Client: The target is a BON domain-containing protein from the Parcubacteria group, possibly just one domain of it, and the binder is a nanobody.

Target sequence: MPQESQLADKIIRDQELIIGPVAWEQAQKVTGLRINIQSHEVDIEGDARDVLERLVAQYEKLFGKASREVCRDAVRPLLSQVPESDVPAVLR

Starting nanobody: QLQLVESGGGLVQAGGSMRLSCAASRNIDNYAMGWHRQAPGKQRELVAKIVDDFTILADSVKGRFTISRDNTKNTVYLQMNSLKVEDTAVYYCAAVDILTRETYWGQGTQVTVSS

The predicted pose of the binder on its target:
Amino acid sequence: MPQESQLADKIIRDQELIIGPVAWEQAQKVTGLRINIQSHEVDIEGDARDVLERLVAQYEKLFGKASREVCRDAVRPLLSQVPESDVPAVLR
Amino acid sequence: QLQLVESGGGLVQAGGSMRLSCAASRNIDNYAMGWHRQAPGKQRELVAKIVDDFTILADSVKGRFTISRDNTKNTVYLQMNSLKVEDTAVYYCAAVDILTRETYWGQGTQVTVSS
């Protein structure tokens, strides 16, 4: 799995721990995020920074700044493995 | 540790209503609160969740059940209307710490729906 797709995967799975399967339904609404519902494989098409930013925004609509903090916490252990150009400011 | 105590269960006739309460031992502002149930011989299943103002209901209970919370009392409610025999189960309160993702469970309360 590409490193930027690992960020998306971790965000979705951490949100799933909080809101259940709805986390995957929400992720499917994000343009540029390809999700295989059966395998839960996640791929990013296009600009990874823009797609990840939209993914965070999608969850933030549900329960605000707390959701954004979940996203940041989810990716924090992975950030050293991903090029800075792929990481939107909201995840730093 | 967060402690959860369910109450309000019991025996009710089909078509009736019942309200479950879940009292938390401390402030619940940063928790995703929910109800699960387990019928005899079946696996535990999600019934409802509430995170801030966002609510989720299982398809089997949509239109019949409502989840709500009163943060001033650290309490979550499950209003169950139009009860069916199939709703018979032990109902468990659950809390997920939004930041740590740690999950806490109550001991459960029995709901029995008689025909």
């Amino acid at each position: 799995m590409p490193q930027e797709s690992q960020l998306a995967d971790k965000i979705i799975r951490d949100q799933e721990l909080i809101i259940g399967p709805v986390a995957w339904e929400q992720a499917q609404k994000v343009t540029g995020l390809r999700i295989n519902i059966q395998s839960h494989e996640v791929d990013i098409e296009g600009d990874a920074r823009d797609v990840l930013e939209r993914l965070v925004a999608q969850y933030e609509k549900l329960f605000g700044k707390a959701s954004r903090e979940v996203c940041r916490d989810a990716v924090r252990p992975l950030l050293s493995q991903v090029p800075e150009s792929d990481v939107p400011a909201v995840l730093r | 540790q967060l402690q959860l105590v369910e109450s309000g269960g019991g025996l009710v006739q089909a078509g009736g209503s019942m309200r479950l309460s879940c009292a938390a031992s401390r402030n619940i502002d940063n928790y995703a609160m929910g109800w699960h149930r387990q019928a005899p011989g079946k696996q535990r299943e999600l019934v409802a969740k509430i995170v801030d103002d966002f609510t989720i209901l299982a398809d089997s209970v949509k239109g019949r059940f409502t989840i709500s919370r009163d943060n001033t009392k650290n309490t979550v409610y499950l209003q169950m209307n139009s009860l069916k025999v199939e709703d018979t189960a032990v109902y468990y309160c659950a809390a997920v710490d939004i930041l740590t993702r740690e999950t806490y469970w109550g001991q459960g309360t029995q709901v029995t729906v008689s025909s």

What is the site like?

Consultant: It is mostly helical, with hydrophobic target residues such as Ile18, Ile19, Val22, Leu62 and Phe63 alongside acidic Asp14, Glu69 and Asp73. Numbering runs sequentially along each chain, without an antibody scheme. All structures and binding effects here are computed predictions, not experimental measurements.

Client: What does V51M do? The binder's Val51, in CDR2, rests against target Phe63.

Consultant: Predicted binding is far weaker. The candidate has no reliable placement on the target, so we can only suspect that methionine is too long for the space.

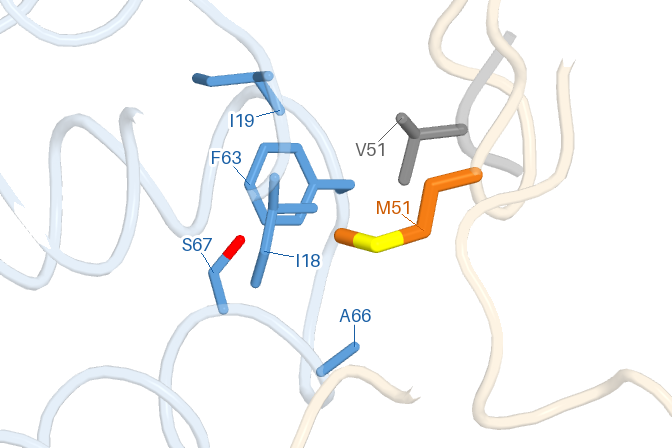
V51M near target Ile18, Ile19 and Phe63, with the old side chain gray, the new one orange and target residues blue. The close-ups each come from a single predicted structure, whose polar contacts are dashed; a bond that most other predictions lack is treated as absent in the text.

Client: What about V51P with I98L? Val51 touches target Phe63, and Ile98, in CDR3, touches target Ile18.

Consultant: The pair makes predicted binding much weaker, so the starting design stays. No trustworthy complex emerges, and either mutation could be responsible.

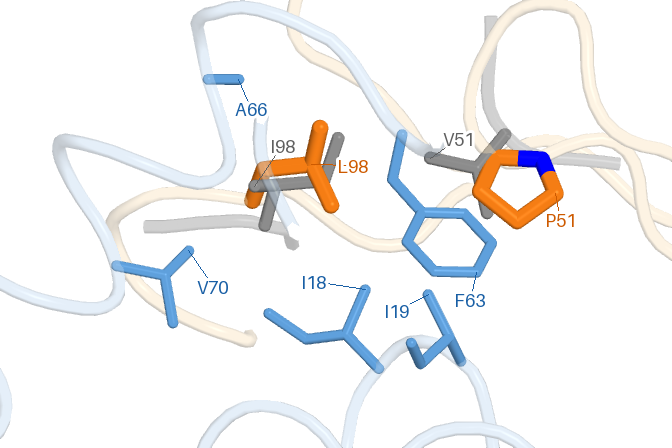
V51P and I98L with target Ile18, Ile19, Phe63, Ala66 and Val70.

Client: And D52N with I98M? Asp52, in CDR2, only grazes target Phe63, while Ile98 lies against target Ile18.

Consultant: Predicted binding is stronger, and this candidate becomes the running best. Asn52 hydrogen-bonds to the backbone of target Leu62 and meets Phe63 and Gly64. Met98 keeps target Ile18 and reaches Ala66 and Ser67. Nearby contacts shift too, with binder Val51 gaining target Ile19 as binder Lys49 and Ile56 lose it. A neutral hydrogen-bond donor and a flexible hydrophobic chain plausibly suit this surface, though neither mutation can be credited alone.

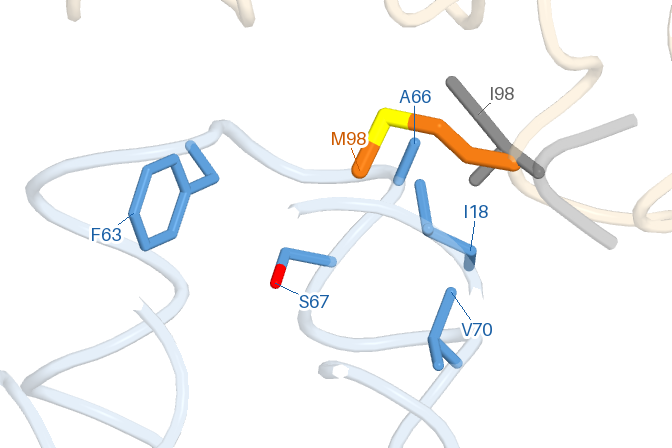
I98M with target Ile18, Phe63, Ala66, Ser67 and Val70.

Client: How do A32V and V96L fare together? Ala32, in CDR1, just brushes target Ile18, and Val96, in CDR3, has no lasting target contact.

Consultant: Predicted binding is about the same, and the pair is not kept. Leu96 reaches target Ile18, but binder Lys49 loses its hydrogen bond to that residue's backbone, and Val51 loses target Ile19. The gain and losses may cancel.

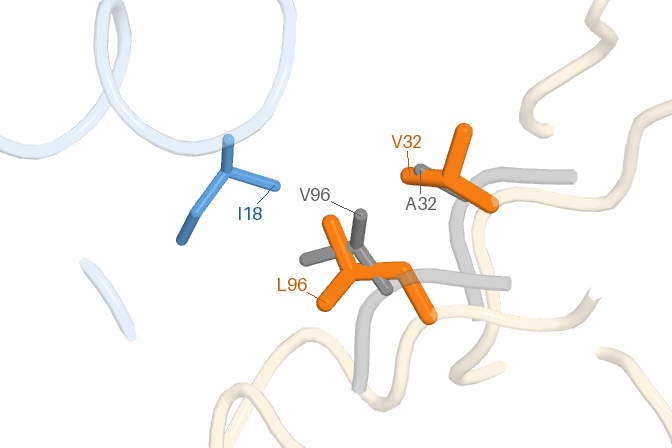
A32V and V96L beside target Ile18.

Client: Suppose I56R comes with R101H. Ile56, in CDR2, touches target Val22. Arg101, in CDR3, lies against target Asp14 and Ile18, forming a salt bridge with the aspartate.

Consultant: That candidate has far weaker predicted binding and no dependable pose. Putting a charge against valine could hurt, as could trading a salt-bridging arginine for a shorter, mostly neutral histidine.

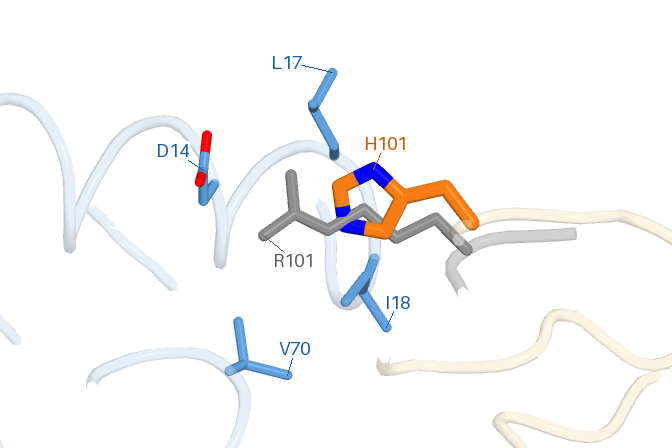
R101H with target Asp14, Leu17, Ile18 and Val70.

Client: What does V51P do by itself, now that Val51 touches target Ile19 and Phe63?

Consultant: It weakens predicted binding greatly. Proline keeps both contacts and binder Ile56 regains target Ile19, but Asn52 loses its hydrogen bond and binder Leu99 leaves target Ala66. Proline's restricted backbone may distort CDR2.

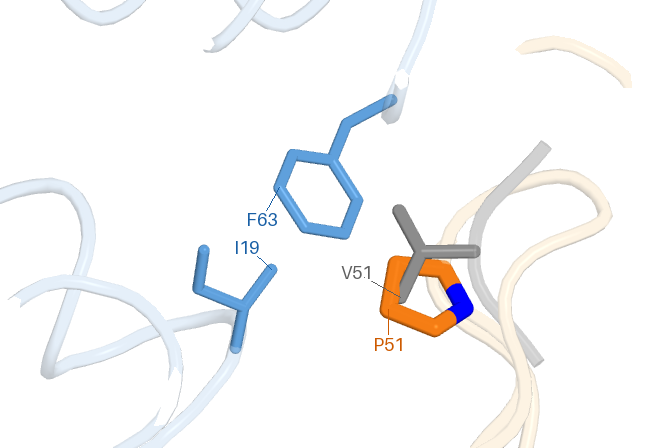
V51P beside target Ile19 and Phe63.

Client: And V96L alone, where the binder's valine makes no consistent contact?

Consultant: Stronger predicted binding makes this the running best. Leu96 reaches target Ile18, this time without losses elsewhere, so its extra length probably closes a hydrophobic gap. The comparison suggests that A32V offsets this benefit in the paired candidate.

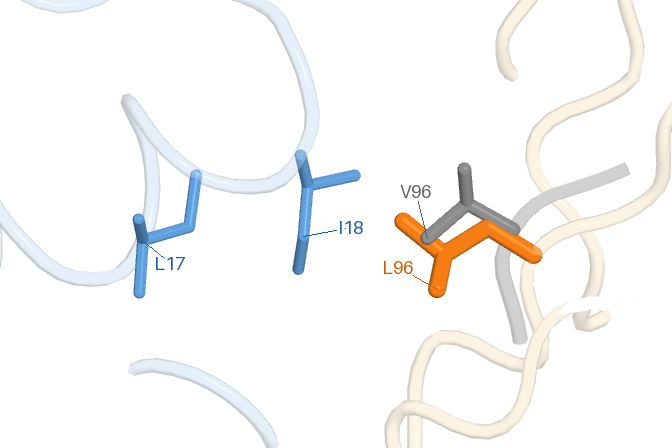
V96L with target Leu17 and Ile18.

Client: What happens with N30D? Asn30, in CDR1, sits against target Ala66.

Consultant: Predicted binding is essentially unchanged, and Asn30 stays. Aspartate makes the same contact, so their shared shape may matter more here than charge.

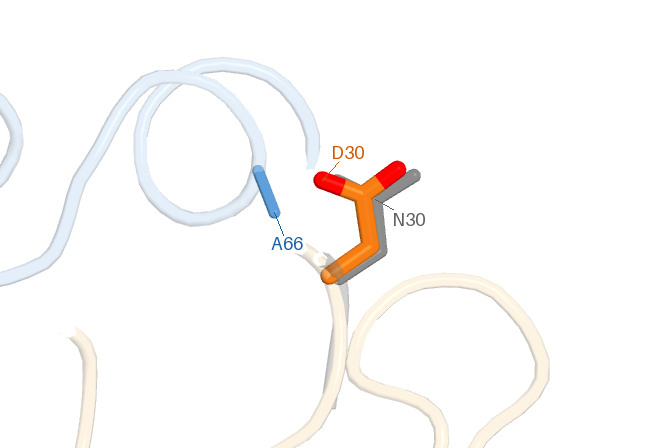
N30D beside target Ala66.

Client: How does V51P fare with Leu96 in place? Val51 still contacts target Ile19 and Phe63.

Consultant: Again predicted binding is far weaker. Proline touches the same residues, so the contacts don't explain the drop. Backbone strain or the missing amide hydrogen might.

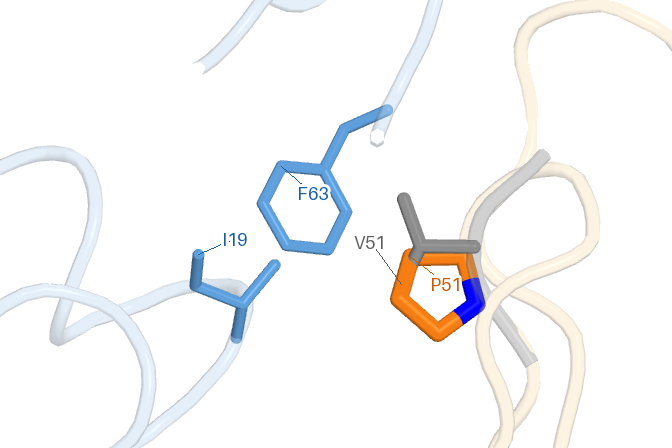
V51P with target Ile19 and Phe63.

Client: Consider N52M with L96I. Asn52 hydrogen-bonds to the target's Leu62 backbone and touches Phe63 and Gly64, while Leu96 meets target Ile18.

Consultant: The result is much weaker predicted binding, with no convincing bound arrangement. Methionine cannot donate that hydrogen bond, and isoleucine branches closer to the backbone than leucine, but their effects can't be separated.

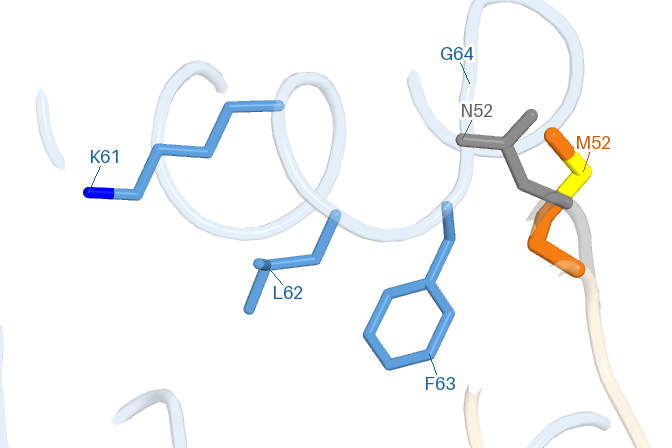
N52M with target Lys61, Leu62, Phe63 and Gly64.

Client: What about V51I, at the valine facing target Ile19 and Phe63?

Consultant: Predicted binding holds about level, so the running best keeps valine. Isoleucine has the same partners, and its extra carbon apparently adds nothing useful.

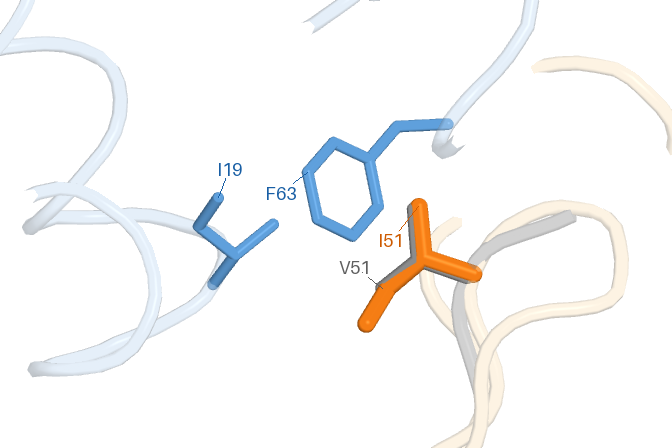
V51I beside target Ile19 and Phe63.

Client: And N52Y? It replaces the asparagine that bonds to the target's Leu62 backbone and lies against Phe63 and Gly64.

Consultant: Predicted binding becomes far weaker. Tyrosine still touches target Phe63 and Gly64, but the hydrogen bond is gone. That suggests the bond matters, although the ring's bulk may also cost something.

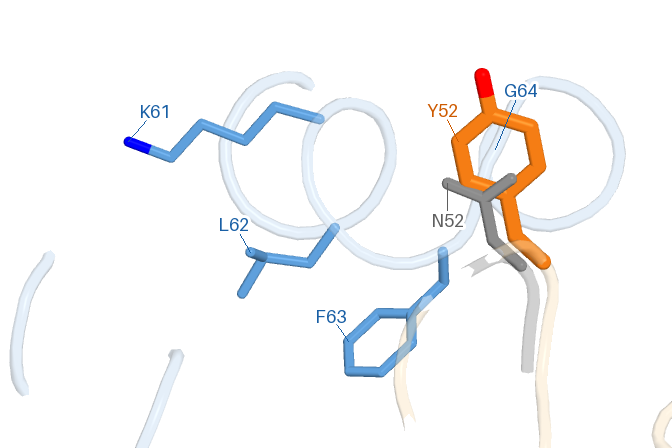
N52Y with target Lys61, Leu62, Phe63 and Gly64.

Client: What does I56V do? In the running best, Ile56 rests on target Ile19.

Consultant: It gives weaker predicted binding. Valine holds no steady contact, and binder Phe54 also loses target Leu62. The shorter side chain seems unable to span the distance.

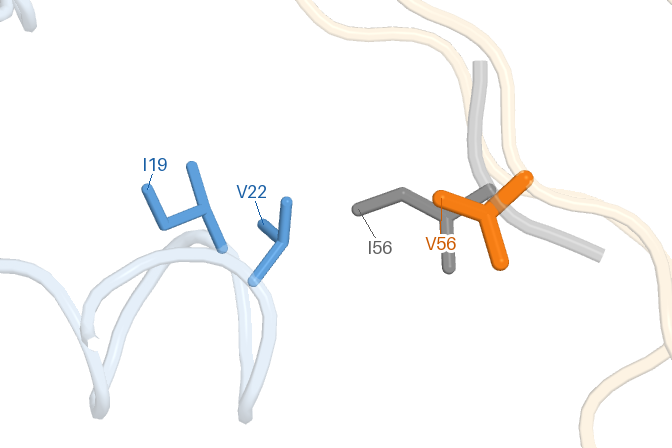
I56V with target Ile19 and Val22.

Client: How about N30T with M98D? Asn30 touches target Ala66, and Met98 stretches across target Ile18, Ala66, Ser67 and Val70.

Consultant: Predicted binding is much weaker, and the nanobody cannot be placed with confidence. A short, charged aspartate on that largely nonpolar patch is a likely cause, but N30T may contribute.

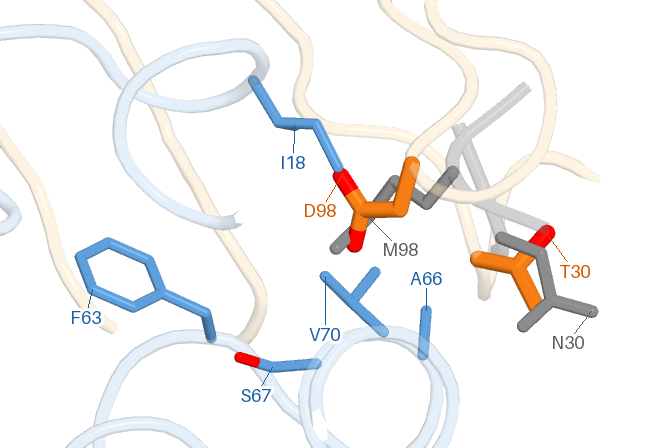
N30T and M98D with target Ile18, Phe63, Ala66, Ser67 and Val70.

Client: And A32W, where the binder's alanine scarcely reaches target Ile18?

Consultant: Far weaker predicted binding follows, without a credible pose. Tryptophan probably crowds the interface, which fits the hint that even valine carries a cost here.

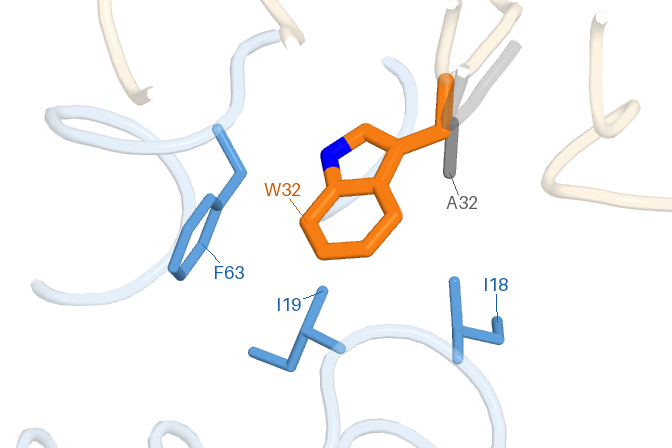
A32W with target Ile18, Ile19 and Phe63.

Client: What comes of T55P? Thr55, in CDR2, has no persistent contact with the target.

Consultant: Predicted binding is stronger, and Pro55 joins the running best. It has no stable contact either, so contacts don't account for the gain. It may stiffen the backbone between binder Phe54 and Ile56, which both meet the target.

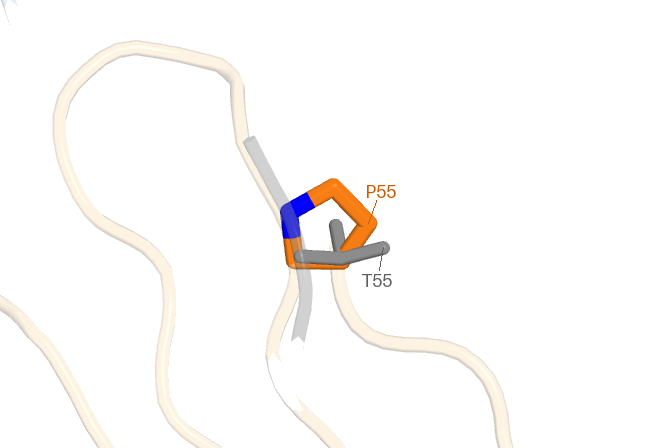
T55P, with no target residue close enough to be drawn.

Client: What about L99W? Leu99, in CDR3, now lies against target Glu69.

Consultant: This candidate's predicted binding is much weaker. Tryptophan keeps target Glu69 and adds Ala66, so the contacts alone give no explanation. The large ring may fit the loop poorly.

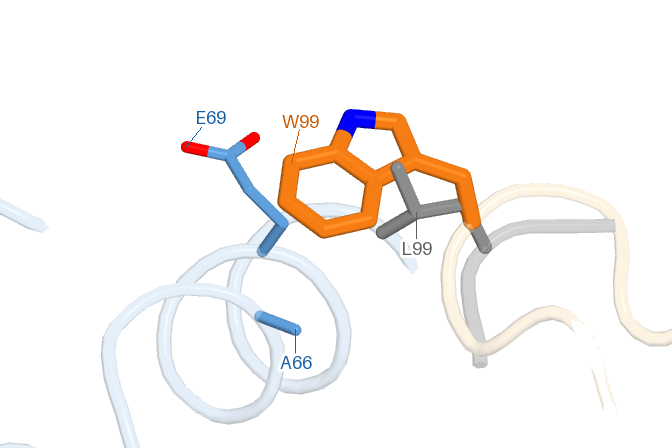
L99W with target Ala66 and Glu69.

Client: And V51I with Pro55 present? Val51 still sits against target Ile19 and Phe63.

Consultant: Here predicted binding is weaker, and valine stays. Isoleucine retains both partners, but binder Ile56 loses target Ile19. Perhaps the proline-containing loop adjusts less easily to bulk that is tolerated with Thr55.

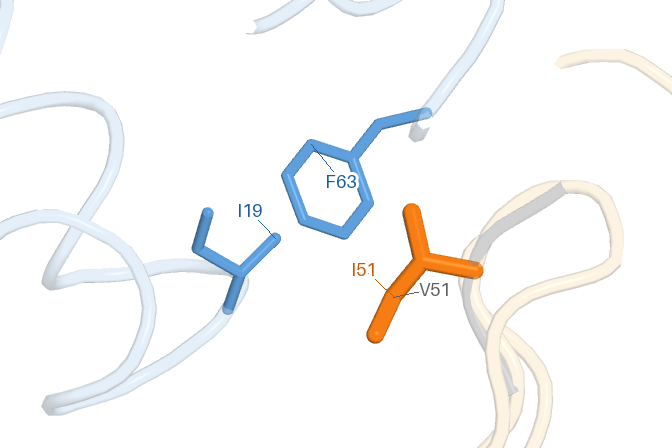
V51I with target Ile19 and Phe63.

Client: Which design is best overall?

Consultant: The one carrying D52N, T55P, V96L and I98M. Its predicted binding is far stronger than the starting design's, and its interface is modelled with confidence.

Final nanobody: QLQLVESGGGLVQAGGSMRLSCAASRNIDNYAMGWHRQAPGKQRELVAKIVNDFPILADSVKGRFTISRDNTKNTVYLQMNSLKVEDTAVYYCAALDMLTRETYWGQGTQVTVSS

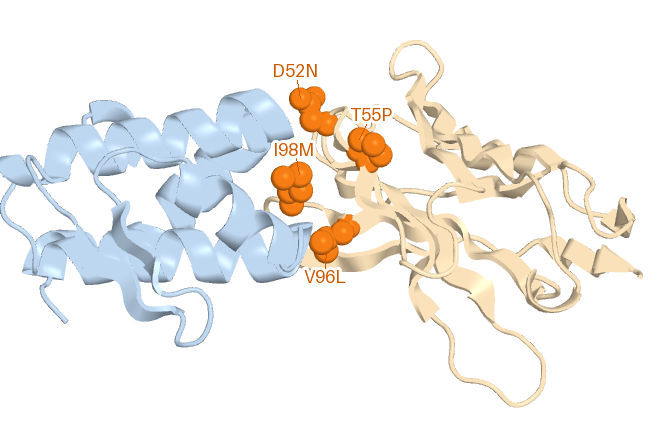
The whole final complex, with the target pale blue, the binder pale orange and side chains that differ from the start as orange spheres.

Client: So what does this target want from a binder?

Consultant: The predictions favor closely fitted hydrophobic side chains, supported by hydrogen bonds to the target's backbone. In CDR2, Val51, Phe54 and Ile56 together cover target Ile19, Val22, Leu62 and Phe63. Binder Lys49 and Asn52 bond to the backbone at target Ile18 and Leu62 respectively, and proline is favored at binder position 55, perhaps for rigidity.

In CDR3, they favor leucine at 96 to reach target Ile18. Flexible Met98, whose benefit is seen only together with Asn52, spans target Ile18, Ala66, Ser67 and Val70. Binder Leu99 meets target Glu69, and Asn30 in CDR1 meets target Ala66, where aspartate does about as well.

The predictions argue against proline or methionine at binder position 51, where even isoleucine is neutral at best. They also disfavor tryptophan at 32 or 99, giving up the hydrogen bond at 52, and shortening 56. Charge at 56 or 98 looks risky too, though that evidence comes only from paired mutations.